# Minibinder side chains at a Microvirga protein surface

Our target was the peptidase M10 serralysin C-terminal domain-containing protein from Microvirga.

Target sequence: MAVIRVENKKSEDAFGTKGNDTIYGDNRWNGLWGEGGNDRIFGGGGDDFLSGGTGRDTLTSGAGFDRFVFDANPDNANVDVITDYNKKYDSILLADSIFKGTGKTNDWMKASAFWQGAKAHDSNDRIIYNPKNGIVYYYSDGSGAKEAVPVVKLGAGRKMSAADFFIADL

Starting binder: MKIKFSKFPKKFALILAIELETRYGIKSEEYAEILERGKNDDVTDEDLEKLAEIAEEYIDKVENQ

Here is the predicted structure of the unmutated complex.
Amino acid sequence: MAVIRVENKKSEDAFGTKGNDTIYGDNRWNGLWGEGGNDRIFGGGGDDFLSGGTGRDTLTSGAGFDRFVFDANPDNANVDVITDYNKKYDSILLADSIFKGTGKTNDWMKASAFWQGAKAHDSNDRIIYNPKNGIVYYYSDGSGAKEAVPVVKLGAGRKMSAADFFIADL
Amino acid sequence: MKIKFSKFPKKFALILAIELETRYGIKSEEYAEILERGKNDDVTDEDLEKLAEIAEEYIDKVENQ
């Protein structure tokens, strides 16, 4: 359990521990990595990259062009919460090695892979935002037999699209 | 390149720069040239500052109409 502050440090980046950490960025471009445990990550100003890692993390990006990084397999027991997603400036980065069928690497997610609703509507769906409960789900086989896996909670009532998700080689 | 993230600001700055290029319709030869060199890990901190400067100009145009 640590409180980590990037302010007054040479490096713009901070890494948590295996424990439950609180991480504060500053006004620079920060890379903030919670690692293990249930972390609270605050980006502050600047254009930041926030990754909770494993565990149940709470991510607050603050001002700027912020990216929420998902480079680990989603786990129903460890769903992160993003408290202040702003589609005008922010995006969700999905690792291409984990979130398959979502589009070309280093490009916005393809529209056919996205759906907004309670469940997958066809075999092409991969990322589904449920506006009633506010959770983004990953369907590895679309409307197939496999259960959806929650990825992140953004909050209910949003209008999301494939343009909120960038597929990256992480 | 290596699997481990060893140069966080540069790698992630380049990802953001690619996003901004498409999001704001950036049409800068200098911007594109820096992104191309980034594929071979051939960018400096000064290059990253230039990417940000160019992107900010395009963002200002869109937001200031």
């Amino acid at each position: 359990m640590a409180v980590i502050r990037v302010e007054n440090k040479k490096s713009e980046d901070a890494f948590g521990t295996k424990g439950n950490d609180t991480i504060y960025g500053d006004n620079r471009w920060n890379g903030l990595w919670g690692e293990g445990g249930n972390d609270r990550i605050f980006g502050g100003g600047g254009d930041d990259f926030l990754s909770g890692g494993t565990g149940r993390d709470t991510l607050t990006s603050g001002a700027g062009f912020d990216r929420f990084v998902f480079d680990a397999n989603p786990d129903n027991a460890n769903v992160d919460v993003i408290t202040d997603y702003n589609k005008k400036y922010d995006s969700i980065l999905l690792a291409d090695s984990i979130f398959k069928g979502t589009g070309k690497t280093n490009d916005w997610m393809k529209a056919s892979a996205f759906w907004q609703g309670a469940k997958a509507h066809d075999s092409n769906d991969r990322i589904i935002y449920n506006p009633k409960n506010g959770i983004v789900y990953y369907y590895s086989d679309g409307s197939g037999a496999k259960e959806a896996v929650p990825v992140v909670k953004l909050g209910a009532g949003r209008k999301m699209s494939a343009a909120d998700f960038f597929i990256a080689d992480l | 390149m290596k699997i481990k993230f060893s140069k966080f600001p540069k790698k992630f700055a380049l990802i953001l720069a690619i996003e901004l290029e498409t999001r704001y319709g950036i049409k800068s030869e200098e911007y594109a040239e820096i992104l191309e060199r980034g594929k071979n890990d051939d960018v400096t901190d000064e290059d990253l500052e230039k990417l940000a400067e160019i992107a900010e100009e395009y963002i200002d145009k869109v937001e200031n109409q």

Every structure and outcome here was predicted by a model, and none was tested experimentally.

## The binder's N-terminal loop

We began with F8Q, which was predicted to be tolerated. The binder's loop phenylalanine had only grazed target D13, and glutamine found no lasting partner. The binder shifted, forming salt bridges to target E35 and D169, but without net benefit. The starting design remained our template, the best design so far.

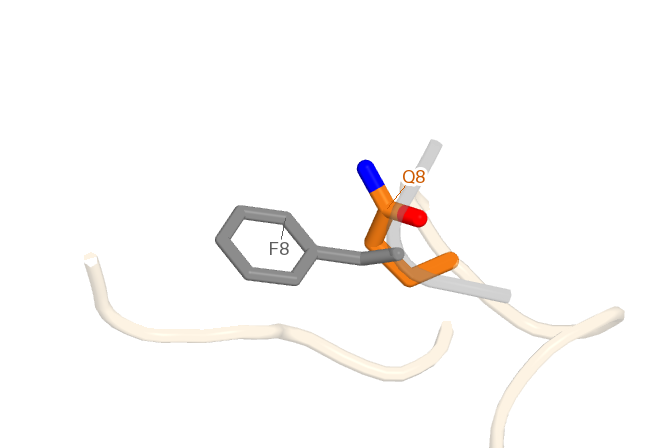
F8Q, with the old binder overlaid on the new placement, the old side chain gray, the new orange, and no target residue (blue in close-ups) near enough to draw. Dashes in these pictures mark polar contacts in a single prediction; the discussion ignores those that don't recur across predictions.

Next door, P9Y left predicted binding about the same. Proline had brushed target D13, and tyrosine merely brushed target W29. Again the binder shifted and traded contacts, and we kept the template.

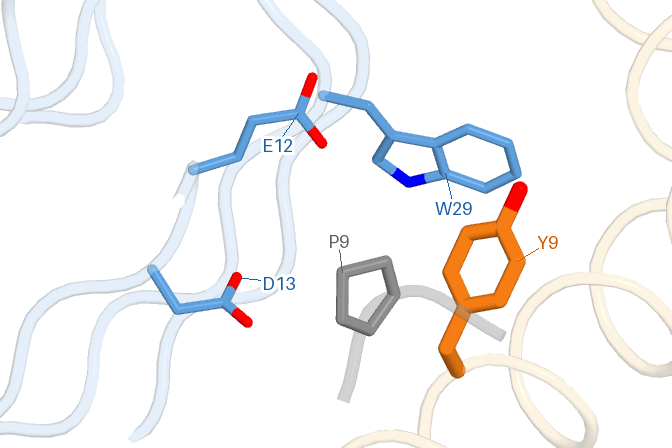
P9Y beside target E12, D13 and W29.

## Helix 1 and the target's strands

I15M and E19K, made together in helix 1, were predicted to impair binding. Binder I15 had rested against target L93 and F166. Binder E19 had lain against target W108 and F166, with a salt bridge to R67 and a hydrogen bond to S91. The variant could not be placed reliably. Lysine near arginine may have been repulsive, but we could not separate the two changes.

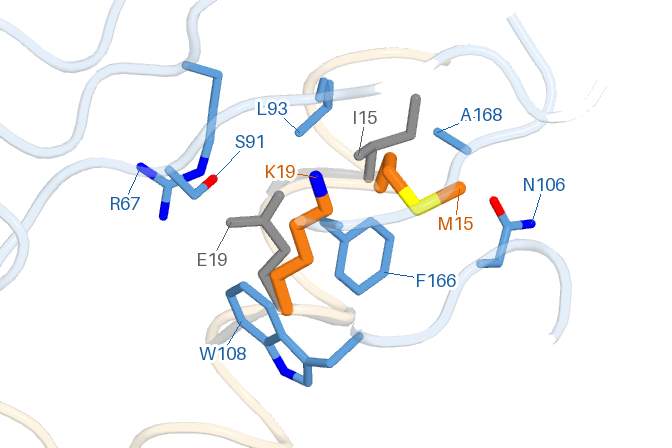
I15M and E19K overlaid on the earlier design's placement, near target R67, S91, L93, W108 and F166.

With F12V, the design was predicted to bind worse. This helix 1 phenylalanine had nestled against target W33, F49 and L170; with valine, the binder's position became uncertain. A short, branched side chain probably could not cover that hydrophobic patch.

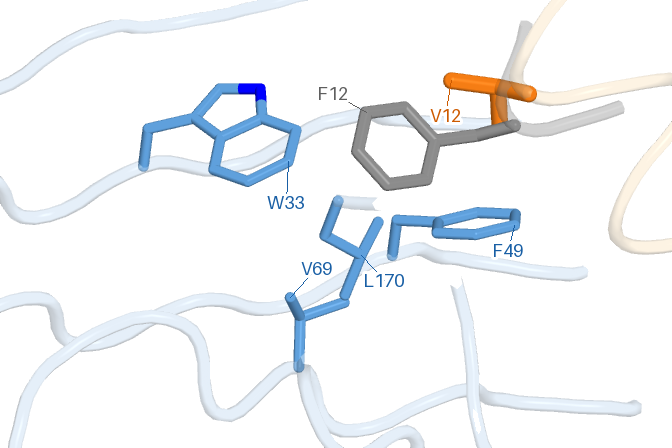
F12V among target W33, F49, V69 and L170.

One turn along, L16F was predicted to improve binding. Leucine had touched target W29 and F49, whereas phenylalanine lay against target D47, F65 and R67. A flat ring can pack against both aromatic and arginine side chains, which may explain the gain. This became the template.

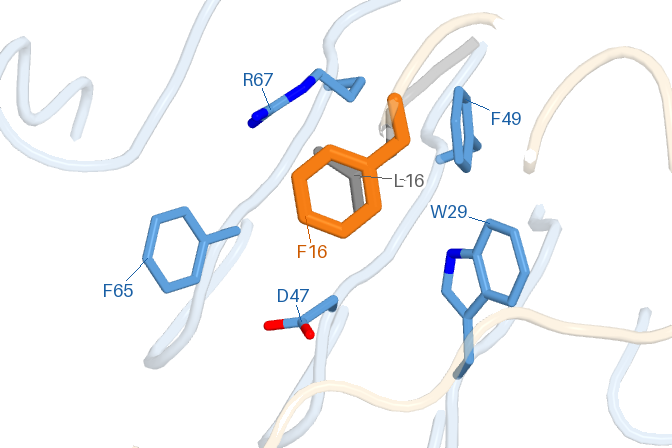
L16F with target W29, D47, F49, F65 and R67.

## Loop and helix around target W29 and F49

Back in the loop, K4E was predicted to be damaging. Lysine had skimmed target E12 and W29, and glutamate skimmed only W29. Neighboring binder residues actually gained packing, so the contacts did not explain this result.

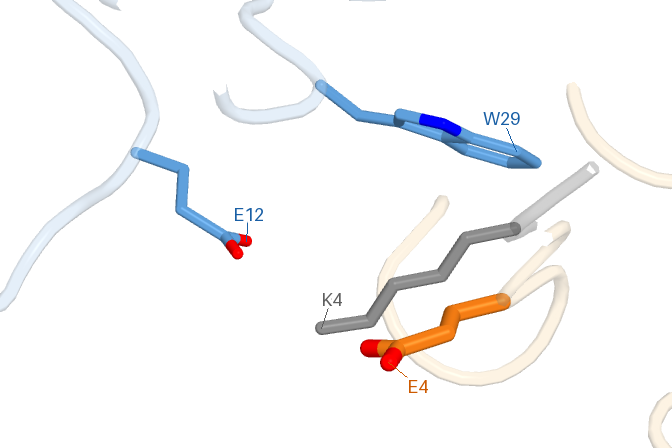
K4E near target E12 and W29.

The next step, F12W, was predicted to impair binding. Phenylalanine's seat on target W33, F49 and L170 gave way to an uncertain arrangement. Since the smaller valine and the larger tryptophan both fared worse, the site seemed to select for shape as well as hydrophobicity.

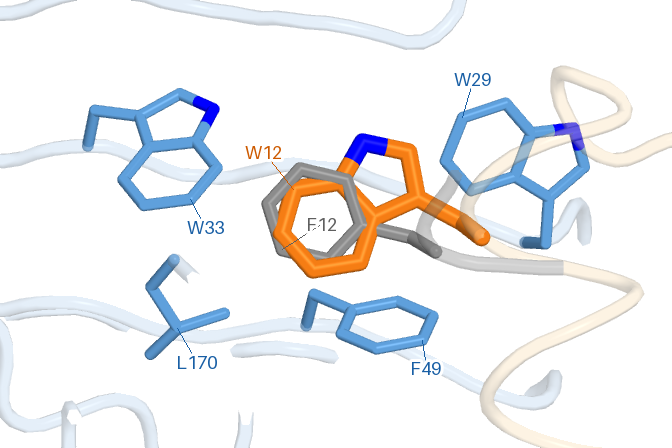
F12W with target W29, W33, F49 and L170.

F5I was predicted to make little difference to binding. The loop's phenylalanine had scarcely reached target W29, and isoleucine held no consistent contact, so there was probably little to lose. The template stayed.

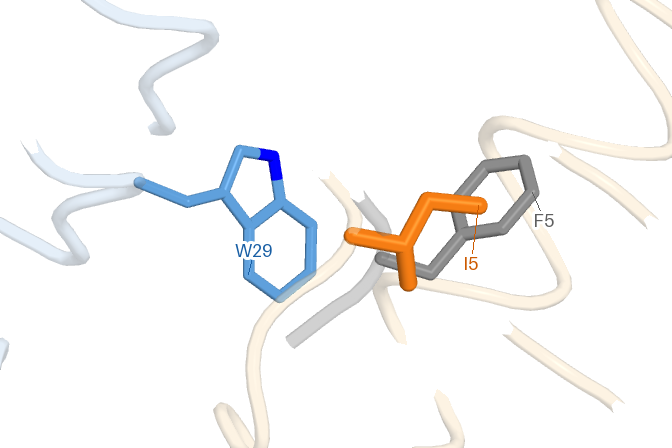
F5I beside target W29.

Together, F16M and E19G were predicted to be severely damaging. They removed the ring lying against target F65 and the carboxylate paired with target R67, and no dependable complex emerged. Glycine may also have destabilized helix 1, though neither change was tested alone.

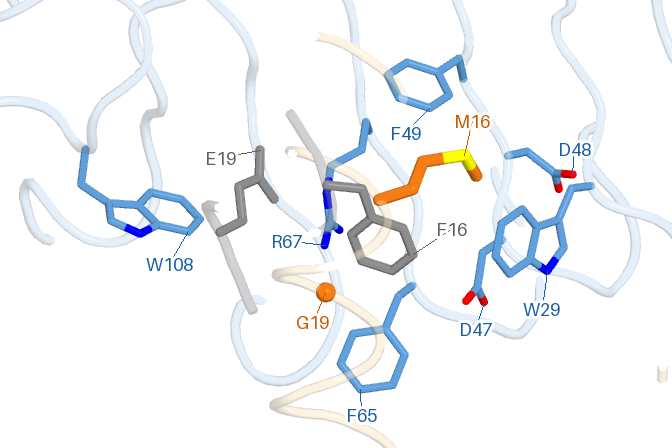
F16M and E19G near target D47, F49, F65, R67 and W108.

K4E then returned alongside F8M, and the pair was predicted to be advantageous. Both loop positions had been marginal contacts. Now binder E4 hydrogen-bonded to the backbone of target W29, and binder M8 packed against that tryptophan. Binder K7 and P9 also engaged it, while K11 and F12 lost their packing on target L170. Because K4E alone had fared worse, the benefit presumably came from methionine or from the combination. Both changes entered the template.

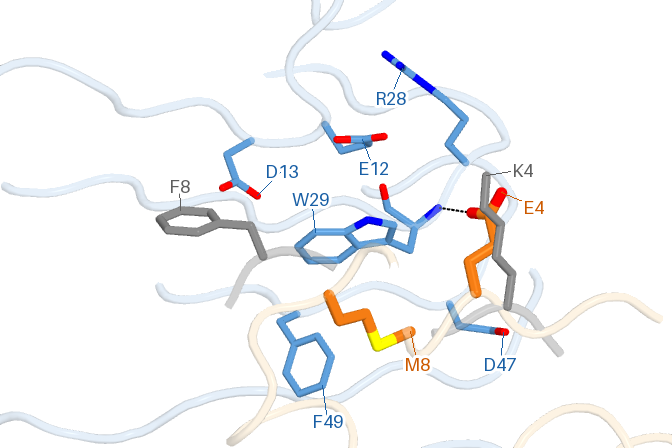
K4E and F8M with target E12, D13, R28, W29 and F49.

For M8K, the prediction was worse binding. Lysine kept methionine's packing on target W29, hydrogen-bonded to its backbone, and added salt bridges to target E12 and D13. However, binder K7 and P9 lost their hold on that tryptophan. Perhaps the new ion pairs could not repay the cost of rearranging the loop and stripping water from the charges. We kept methionine.

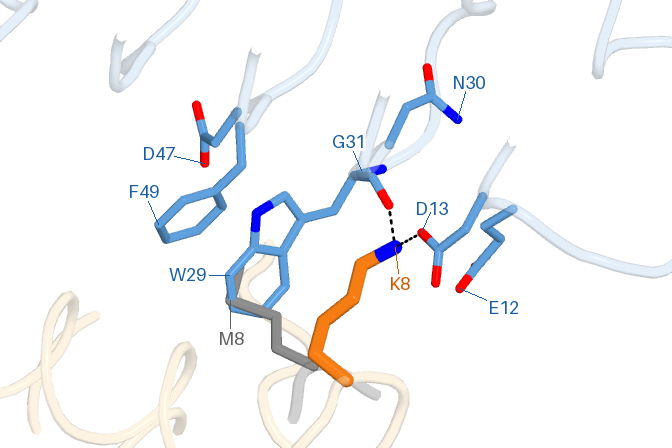
M8K with target E12, D13, W29 and F49.

## Around target F65

The loop change I3F was predicted to improve binding. Isoleucine had hardly reached target D47, while phenylalanine packed against both D47 and F65, plausibly thanks to its longer, flatter side chain. Elsewhere, binder R23 exchanged hydrogen bonds to the backbone of target K87 and K88 for one to A163. We carried F3 forward.

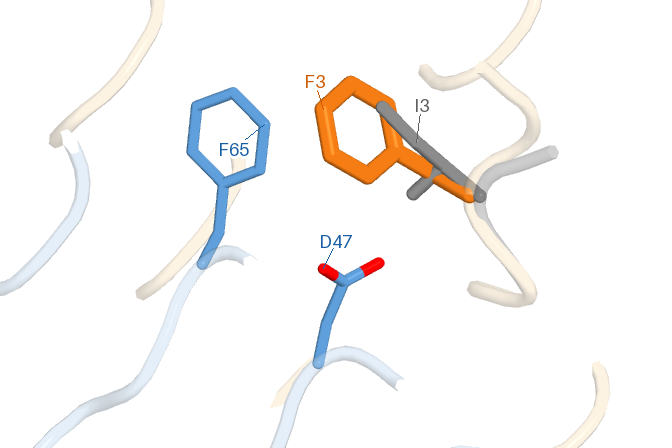
I3F beside target D47 and F65.

In helix 3, I59V gave a design predicted to bind better. Valine kept only a faint touch on target F65, where isoleucine had packed, but binder E63 gained a salt bridge to target K88. The smaller side chain may have let the helix settle differently, outweighing lost contacts from binder I18 and T22. V59 joined the template.

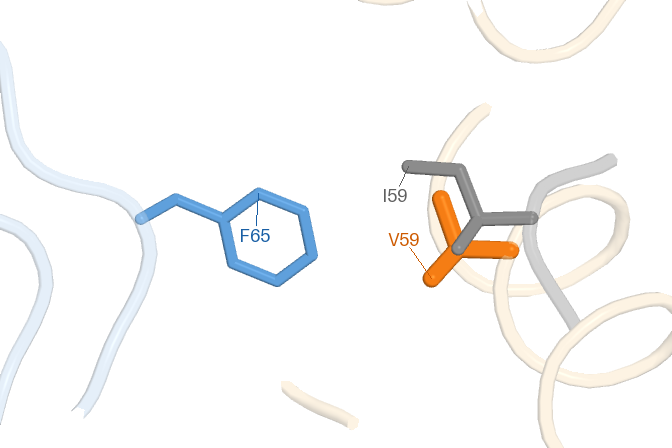
I59V beside target F65.

## Charged and aromatic contacts of the helices

E19D with E63K was predicted to impair binding greatly. Aspartate preserved the links to target R67 and S91 but no longer reached F166. Lysine lost glutamate's salt bridge to target K88 and its hydrogen bond and packing with Y89. Either the shortening or the charge reversal, or both, could have been responsible.

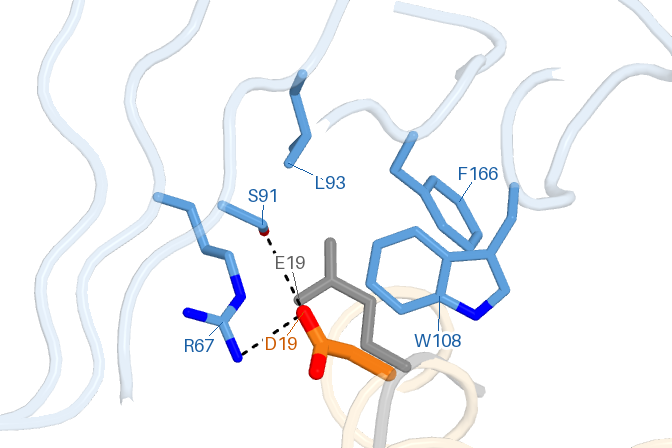
E19D among target R67, S91, L93, W108 and F166.

The variant combining K7I and F12Y was predicted to bind far worse. In the loop, isoleucine packed against target W29 in place of K7's backbone hydrogen bond. In helix 1, tyrosine met target W33 and F49 just as phenylalanine had. A hydroxyl in a hydrophobic patch can be costly, but these modest contact differences did not clearly explain so large a drop or single out either change.

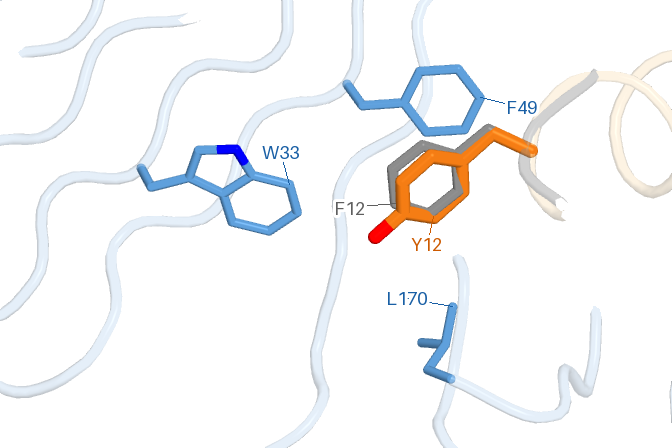
F12Y with target W33, F49 and L170.

L20S, in helix 1, was predicted to be highly damaging. Leucine had leaned on target F65, while serine made no stable contact, and the salt bridge from binder E63 to target K88 also disappeared. Serine was probably too small and polar to cover that ring.

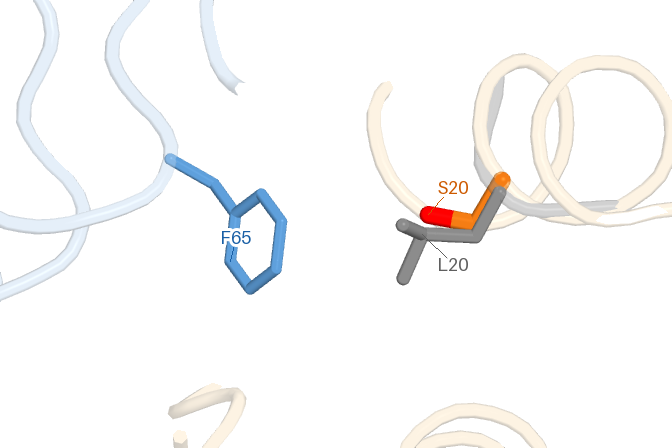
L20S beside target F65.

## The whole interface

The best design was the template carrying I3F, K4E, F8M, L16F and I59V. It was predicted to bind far better than the start, with a confidently modelled interface.

Final binder: MKFEFSKMPKKFALIFAIELETRYGIKSEEYAEILERGKNDDVTDEDLEKLAEIAEEYVDKVENQ

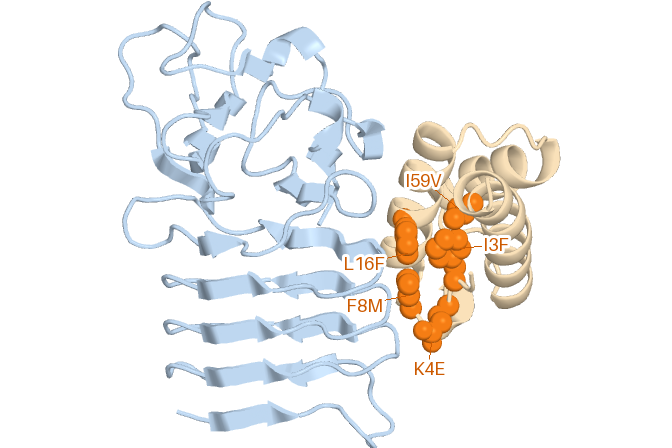
The final complex, with the target pale blue, the binder pale orange, and side chains that differ from the start as orange spheres.

So what did this target want? The predictions favored a largely hydrophobic face on binder helix 1: F12 against target W33 and F49, I15 against L93 and F166, F16 against D47, F65 and R67, and L20 against F65. Within that face, binder E19 offered both a negative charge for target R67 and the length to reach F166.

In the binder's loop, they favored an aromatic residue at position 3 for target F65, and M8 together with E4 around target W29. In helix 3, they preferred the smaller valine at 59, with binder E63 meeting target K88 and Y89.

The predictions argued against shrinking or enlarging binder F12, putting a small polar residue at 20, or introducing E4 alone. Replacing binder E19 or E63 also fared badly, although always alongside another change. And lysine at position 8 was disfavored despite its salt bridges, a reminder that added contacts need not mean better predicted binding.